# A nanobody against a DUF1566 protein

The target was a DUF1566 domain-containing protein from Parabacteroides distasonis.

Target sequence: MGGGKIDYDKYPNGVYILHVNGKLYTRAEWNAAWNDSAVGVALKTDNCRFVIAPEGLDEDNLPWSKYGAYEEVPGVTTTTEETIAIDDYKGEANTAAIVSHYGAGTDYAVGWCANYTFKNGAKGYLGACGEWLEAFNNKAEIDACMNLITGGIAIKAPYYYSSTQYDFYSAWGLTWSRKDVYANSKSIGFYVRPFAPLE

Starting nanobody, numbered sequentially along the chain: QVQLQESGGGLVQAGGSLRLSCAASGSDLSQNPMGWYRQAPGKQREFVAISLGDRIKLAGSVKGRFTISRDNAKNTVYLQMNSLEPEDTAVYYCNVEEYFREYWGQGTQVTVSA

This is the structural model for those sequences.
């Protein structure tokens, strides 16, 4: 069995910076000398845990679907009800289903996330609506951590897609500047920020 | 570049009907989402209807009263509005989505008097 395995179940819920060594550090514990060694900003809650990329696609944007492909993608959490969407934590599984459906490629939001590689070698996914909402509920500390690390780019308004599907035309997303969860057209370009599993 | 021209707005009494048209120029948009949004004074622009291929979607507030149809040969989308209510009063905007961008018409005023 491998030595040095980190058990993330032992960490309290909260916001952390993930070091390339696999350890989680709170903002108070973080050493400025480690700013180049940050993988991203991690969140652990009762419902989910993940790391948010220190960067994304925020000067150029991408649609949720491949151009001209306006269908309901199978195997993805799909709902027209906000109360169900905000309880979706299956971003990694949703991403896998969407990539299986459309194929690999960086010309659409989910594919771009799946192609993104974190400093620790993890592949990205597009966070589900519930994961994004959990992140927003911790916005102040996530923003503070993002501002410390080398290459960290603020998560910005106006809108980020989630991997949670609304119907054949729309997908769920969230504005970071305020708690505003709603669905938009899959064919319009929006900002993209990858997540990765925390183990 | 796509250009959109709405027509058919006006003043109507509650319970009445209007038909809006939106003609698009530029390219073949038969496979692109085309539809309608509306904005009442002091409110955010809201979705009304979309036509996409052979599928349509209507906002819940207009189901049963509004229908959307499309004439691809004329690059034109239509909004049939029946059983109009004063709360339907708004500027109605035509919308098309092409290559990740939205294009909007200038709007047509619909006013429903009590």
């Amino acid at each position: 069995m491998g030595g040095g395995k980190i058990d993330y179940d032992k960490y309290p819920n909260g916001v952390y910076i993930l070091h390339v060594n696999g350890k989680l550090y709170t903002r108070a514990e973080w050493n400025a000398a480690w700013n180049d060694s940050a993988v991203g900003v991690a969140l652990k809650t009762d419902n989910c845990r993940f790391v948010i990329a220190p960067e994304g696609l925020d000067e150029d944007n991408l649609p949720w679907s491949k151009y001209g492909a306006y269908e309901e993608v199978p195997g993805v959490t799909t709902t027209t009800e906000e109360t169900i969407a905000i309880d979706d934590y299956k971003g990694e599984a949703n991403t896998a289903a969407i990539v299986s459906h459309y194929g690999a490629g960086t010309d659409y939001a989910v594919g771009w996330c799946a192609n993104y590689t974190f400093k620790n070698g993890a592949k990205g996914y597009l966070g589900a609506c519930g994961e994004w909402l959990e992140a927003f509920n911790n916005k102040a500390e996530i923003d503070a951590c993002m501002n410390l690390i080398t290459g960290g780019i603020a998560i910005k308004a106006p809108y980020y897609y989630s991997s949670t599907q609304y119907d054949f035309y729309s997908a769920w997303g969230l504005t970071w500047s305020r708690k505003d969860v709603y669905a938009n057209s899959k064919s319009i370009g929006f900002y993209v920020r990858p997540f990765a599993p925390l183990e | 570049q796509v250009q959109l021209q709405e027509s058919g707005g006006g003043l109507v009494q509650a319970g009445g009907s209007l038909r809006l048209s939106c003609a698009a120029s530029g390219s073949d948009l038969s496979q692109n989402p085309m539809g309608w949004y509306r904005q009442a004074p002091g409110k955010q622009r809201e979705f009304v209807a979309i036509s996409l291929g052979d599928r349509i979607k209507l906002a819940g507030s207009v189901k049963g009263r509004f229908t959307i149809s499309r004439d691809n040969a004329k690059n034109t989308v239509y909004l049939q509005m029946n059983s109009l209510e004063p709360e339907d009063t708004a500027v109605y905007y035509c919308n098309v989505e092409e290559y990740f961008r939205e294009y909007w018409g200038q709007g047509t005023q619909v006013t429903v008097s009590a």

All structures and binding outcomes here were predicted by computer rather than measured.

## CDR2 and the target's aromatic loops

Trial 1 made two substitutions in the binder's CDR2 loop, I50V and L52I. Ile50 had rested against target Tyr169, and Leu52 against target Tyr70 and Phe168. The variant ranked better than the start and became the running best. Val50 still met target Tyr169, while Ile52 kept target Tyr70 and traded Phe168 for Tyr169. Binder Lys57 also came to lie against that ring. Reshaping the two aliphatic side chains may have improved the fit around target Tyr169, though neither could be credited alone.

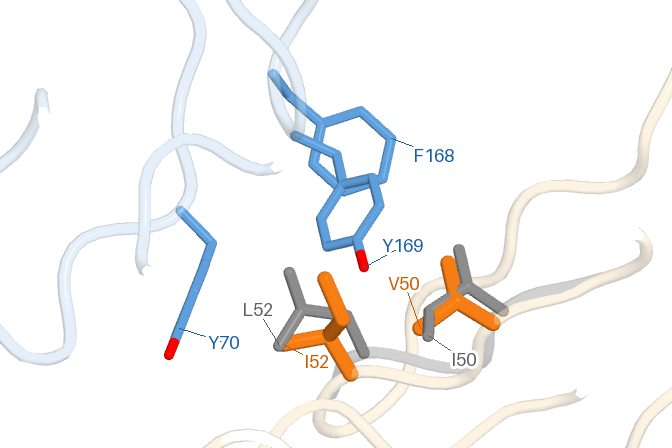
I50V and L52I beside target Tyr70, Phe168 and Tyr169, with old side chains gray, new ones orange and target residues blue. Each close-up shows one of several predicted models, with close polar atoms joined by dashes; only those that persist from model to model count as bonds in the text.

Trial 2 tried R55F and R101F. Arg55 had hydrogen-bonded to the backbone of target Tyr70 and leaned on target Phe168, whereas Arg101, in CDR3, only grazed target Ile188. Predicted binding was far weaker, and the binder could not be placed reliably. A phenylalanine side chain cannot donate a hydrogen bond, so losing the one from Arg55 was a plausible cause.

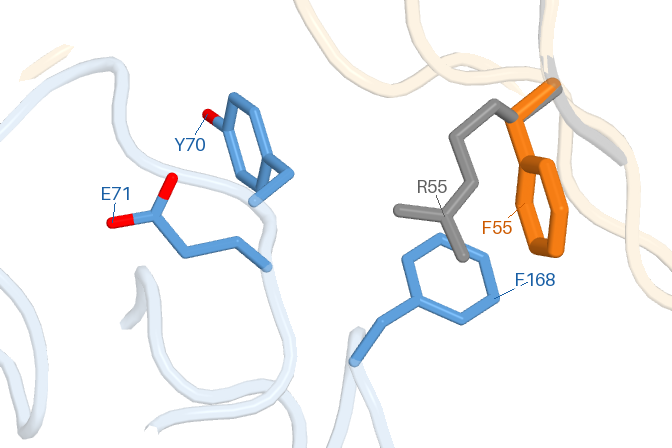
R55F overlaid on the earlier pose, near target Tyr70, Glu71 and Phe168.

Trial 3 combined P33L, I56F and K57V. Pro33, in CDR1, had sat against target Tyr70 and Tyr169, and Ile56 had brushed target Phe168. Lys57 had formed a salt bridge with target Asp167, hydrogen-bonded to target Ser170 and lain along target Phe168 and Tyr169. This design came out far behind in the prediction, with no trustworthy structure. Valine can make neither of lysine's polar interactions, which probably mattered, although the two bulkier replacements may also have hurt.

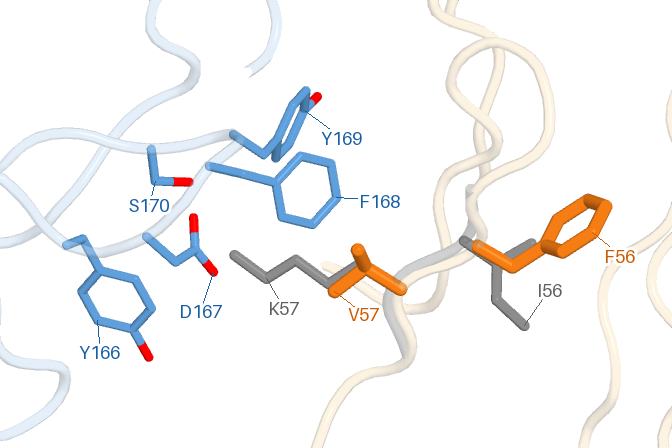
K57V and I56F overlaid on the earlier pose, beside target Tyr166 through Ser170.

Trial 4 introduced I52L, R55K and Y99L. Ile52 had touched target Tyr70 and Tyr169, Arg55 had linked the target's Tyr70 backbone and Phe168, and Tyr99 had rested on target Tyr67. Computed binding went down sharply, leaving the binder's placement uncertain. Leucine had already occupied position 52 in the start, so suspicion fell more on the other two changes. Lysine keeps arginine's charge, but perhaps lacked the reach or the flat guanidinium group to replace it.

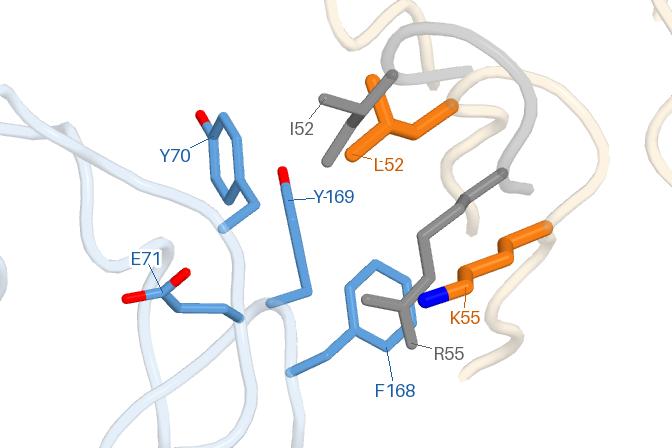
I52L and R55K with target Tyr70, Phe168 and Tyr169.

Trial 5 made P33R, K57L and Y99I. Pro33 had contacted target Tyr70 and Tyr169, Lys57 the target stretch from Asp167 to Ser170, and Tyr99 target Tyr67. The result ranked far worse and gave no dependable pose. As in trial 3, a hydrophobic residue at position 57 ruled out the salt bridge and a large one entered position 33. Either could have been responsible.

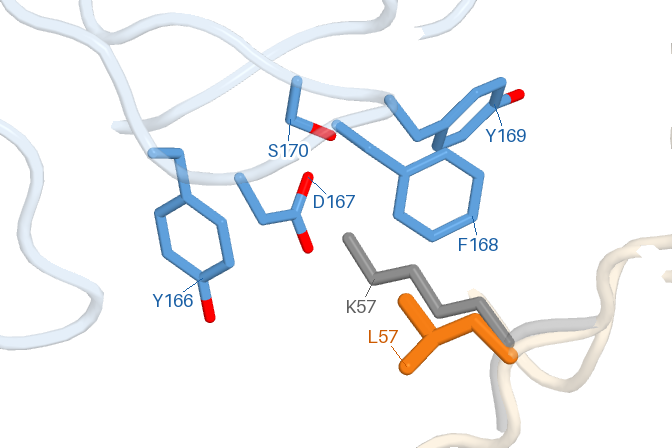
K57L overlaid on the earlier pose, beside target Tyr166 through Ser170.

## CDR3 and CDR2 around target Ile188 and Phe168

Trial 6 brought together R55F, E98I and E102H. Arg55 had held the target's Tyr70 backbone and Phe168, Glu98 had scarcely reached target Tyr67, and Glu102 had lain against target Ile188. The variant was predicted to bind far worse, and its contacts could not be read with confidence. It shared R55F with trial 2, which strengthened the case for Arg55 without isolating it.

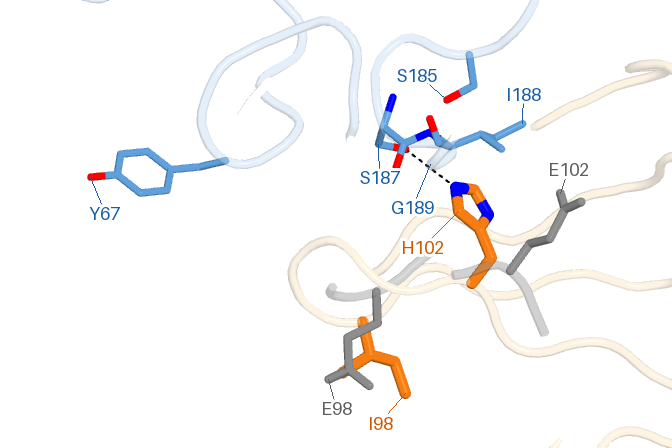
E98I and E102H with target Tyr67, Ser187 and Ile188.

Trial 7, still built on the trial 1 design, made K57R, F100Y and E102R. Lys57 had engaged target Asp167 through Ser170, and Glu102 target Ile188. Phe100 had nestled against target Pro63 and Tyr67, its backbone hydrogen-bonded to that of target Gly189. Predicted binding was far stronger, and all three substitutions entered the running best.

Arg57 kept lysine's contacts and added target Tyr166. Tyr100 preserved what phenylalanine had done, while Arg102 stayed on target Ile188 and gained a hydrogen bond to target Asn184. Binder Tyr99 also picked up a backbone hydrogen bond to target Tyr67. The long arginines seemed to reach new partners without giving up old ones, but the gain belonged to the three changes together.

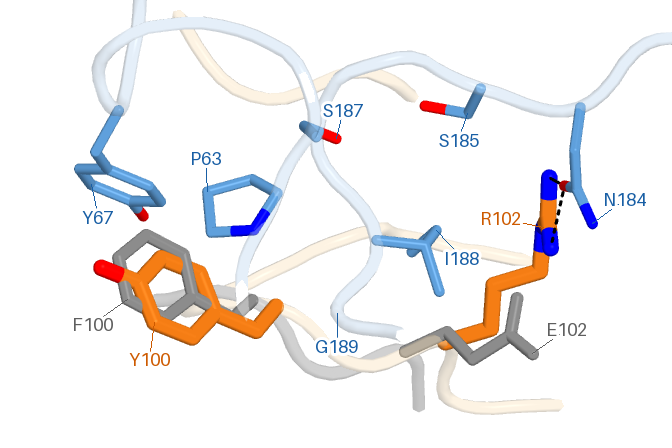
F100Y and E102R among target Pro63, Tyr67, Asn184, Ile188 and Gly189.

Trial 8 paired R55L with R57K. Arg55 had bonded to the target's Tyr70 backbone and touched its Phe168, while Arg57 had spanned target Tyr166 through Ser170. The pair ranked far worse than the running best. The binder adopted a different pose, in which Leu55 had no lasting contact and Lys57 only skimmed target Tyr70. Since lysine had served at position 57 before, losing Arg55 seemed the likelier reason for the rearrangement.

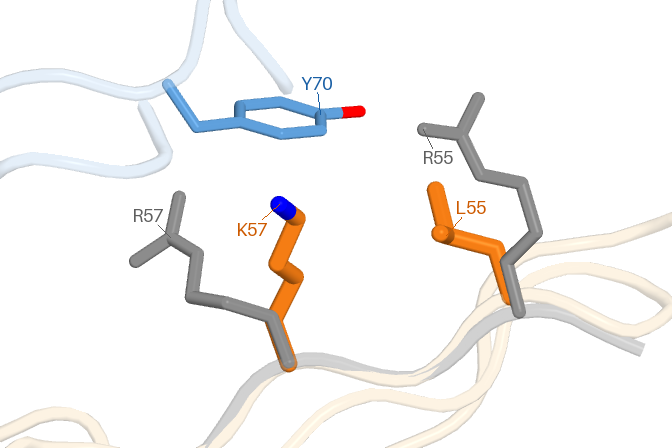
R55L and R57K near target Tyr70, with the earlier binder superimposed on the variant.

## CDR1 and CDR3 beside target Tyr70

Trial 9 made P33A, I56T and Y99D. Pro33 had lain against target Tyr70 and Tyr169, Ile56 had lightly touched target Phe168, and Tyr99 had met target Tyr67 through packing and a backbone hydrogen bond. Computed binding went up, making this the running best. Ala33 touched only target Tyr70, Thr56 remained marginal, and Asp99 had no consistent partner. Binder Glu97, however, gained a hydrogen bond to target Tyr70. A smaller residue at position 33 may have allowed that bond, but the contacts at the substituted positions did not themselves explain the gain.

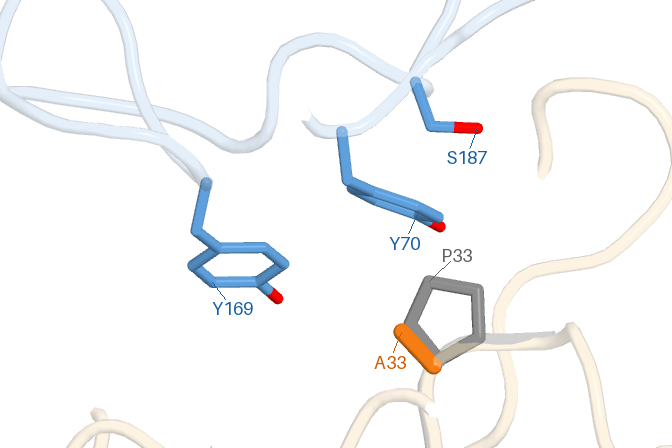
P33A with target Tyr70, Tyr169 and Ser187.

Trial 10 tested A33N and E97K. Ala33 had touched target Tyr70. Glu97 had hydrogen-bonded to target Tyr70, Tyr169 and Ser185 while pressing against target Tyr169 and Ile188. The design fell far behind in the prediction, with no settled placement. A carboxylate can accept hydrogen bonds from such a cluster of hydroxyls, whereas lysine's charged amine only donates, so the charge reversal was probably costly.

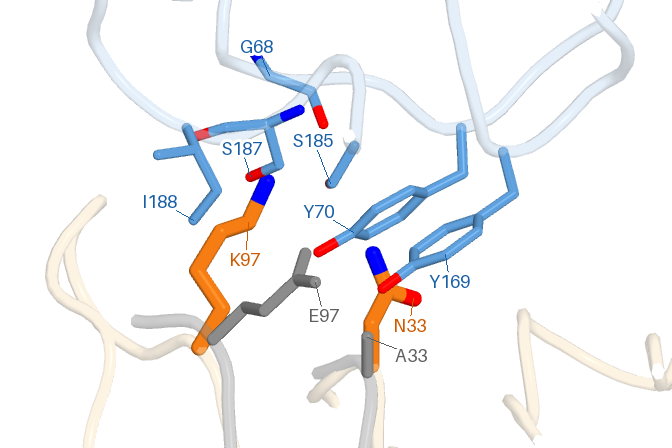
A33N and E97K overlaid on the earlier pose, near target Tyr70, Tyr169 and Ser185.

Trial 11 made V50I and E97F. Both old residues had contacted target Tyr169, and Glu97 had also reached target Tyr70, Ser185 and Ile188. Predicted binding was much weaker, and no reliable complex emerged. Ile50 had been accommodated in the start, which pointed toward Phe97, a ring unable to replace glutamate's hydrogen bonds.

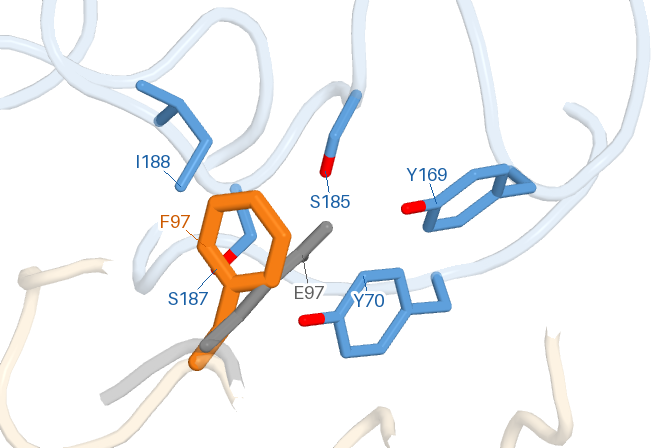
E97F overlaid on the earlier pose, near target Tyr70, Tyr169, Ser185 and Ile188.

## CDR3 along target Asn184 to Gly189

Trial 12 combined E97Y, Y100P and R102N. Glu97 had bonded to the target's hydroxyl cluster, Tyr100 had met target Pro63, Tyr67 and Gly189, and Arg102 target Asn184 and Ile188. The variant ranked far worse. In a shifted pose, Tyr97 hydrogen-bonded to the target's Tyr67 backbone and touched its Gly68, Tyr70 and Ser187. Asn102 bonded to target Ser187, binder Tyr37 to target Tyr169, and binder Trp104 leaned on target Ile188. Pro100, which has no backbone NH to donate, made no stable contact. The new interactions apparently could not compensate for those lost.

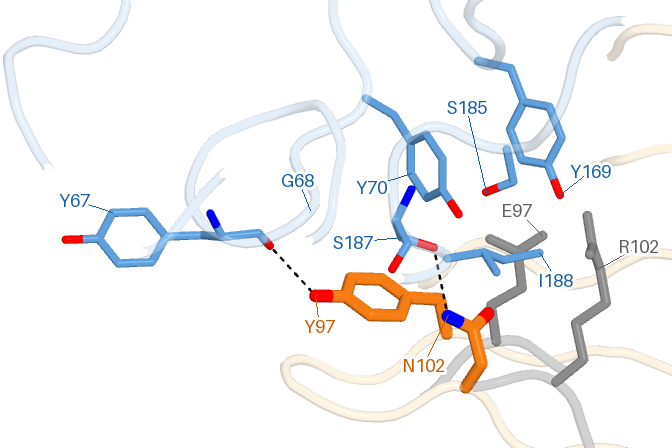
E97Y and R102N with target Tyr67, Gly68, Tyr70 and Ser187.

Trial 13 introduced R55H, Y100Q and R101F. Arg55 had engaged target Tyr70 and Phe168, Tyr100 target Pro63, Tyr67 and Gly189, and Arg101, faintly, target Ile188. Computed binding went down steeply. His55 kept target Phe168 but lost the hydrogen bond to target Tyr70, Gln100 kept target Pro63 and Gly189 but lost Tyr67, and Phe101 stayed peripheral. This suggested that reach at position 55, an aromatic ring at position 100, or both mattered.

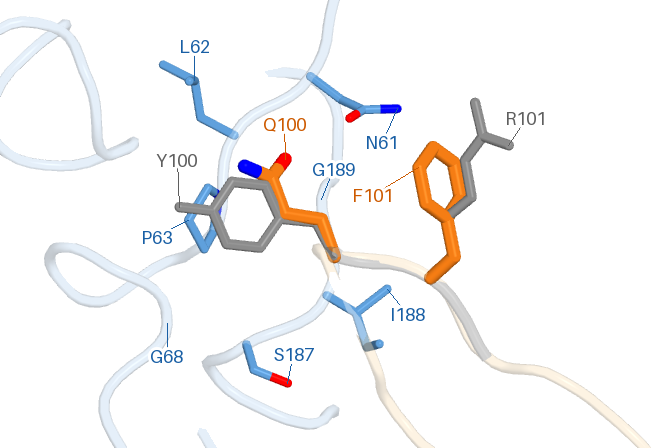
Y100Q and R101F near target Pro63, Ile188 and Gly189.

## Around target Tyr70 and Tyr169

Trial 14 made V50I, E97I and Y100H. Val50 had rested on target Tyr169, Glu97 had bonded to target Tyr70, Tyr169 and Ser185, and Tyr100 had contacted target Pro63, Tyr67 and Gly189. The design was predicted to bind far worse, with its pose in doubt. Placing nonpolar isoleucine among the target's hydroxyls was a likely contributor.

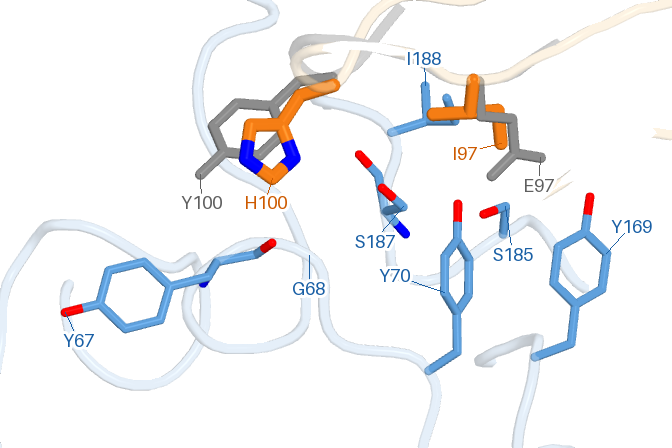
E97I and Y100H overlaid on the earlier pose, near target Tyr67, Tyr70, Tyr169 and Ser185.

Trial 15 tried A33I, I52R and R55G. All three old residues had contacted target Tyr70, with Ile52 also on target Tyr169 and Arg55 on target Phe168. The variant came out far behind in the prediction and could not be positioned with any certainty. Added bulk and charge may have disturbed the packing against the tyrosines, while glycine removed the side chain at position 55 altogether.

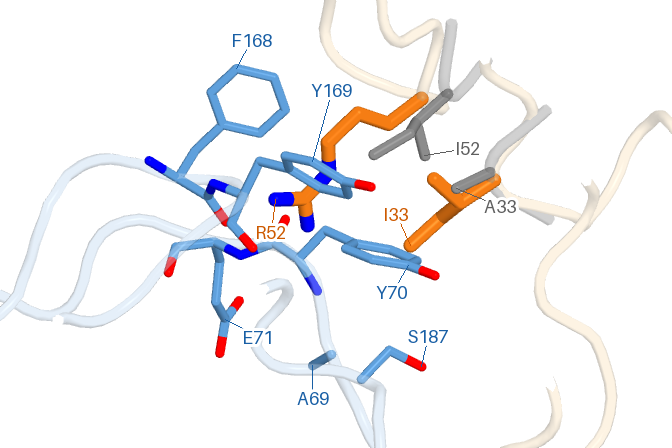
A33I and I52R overlaid on the earlier pose, near target Tyr70, Phe168 and Tyr169.

## The whole interface

The overall best was the trial 9 design, carrying P33A, I50V, L52I, I56T, K57R, Y99D, F100Y and E102R. It ranked far better than the start, and its interface was predicted with confidence.

Final sequence: QVQLQESGGGLVQAGGSLRLSCAASGSDLSQNAMGWYRQAPGKQREFVAVSIGDRTRLAGSVKGRFTISRDNAKNTVYLQMNSLEPEDTAVYYCNVEEDYRRYWGQGTQVTVSA

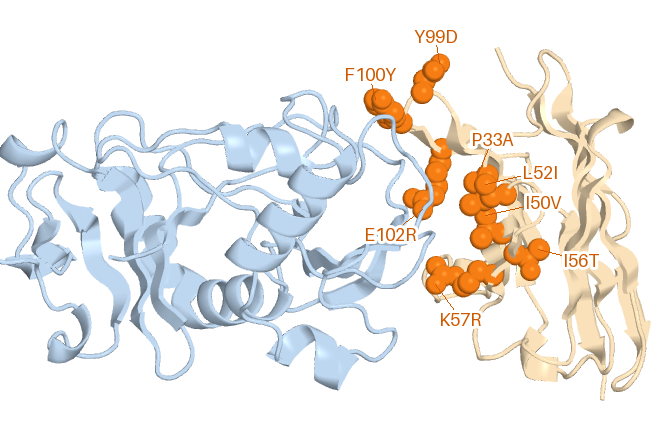
The final complex, with the target pale blue, the binder pale orange and side chains that differ from the start as orange spheres.

The predictions favored compact nonpolar side chains against target Tyr70 and Tyr169: binder Ala33, Val50 and Ile52, joined at Tyr169 by framework Phe47. They also favored a carboxylate at position 97 for the target's hydroxyls, and tyrosine or phenylalanine at position 100, with its backbone free to pair with target Gly189. Arginines completed the preferred interface, with Arg55 reaching the target's Tyr70 backbone, Arg57 its Asp167 and Ser170, and Arg102 its Asn184. Positions 56 and 99 accepted small polar residues.

Every design that replaced Arg55 or Glu97, made position 57 hydrophobic, or put leucine, isoleucine, asparagine or arginine at position 33 ranked far worse, as did those with proline, glutamine or histidine at position 100. None of these substitutions was tested alone, but the predictions consistently favored designs that avoided them.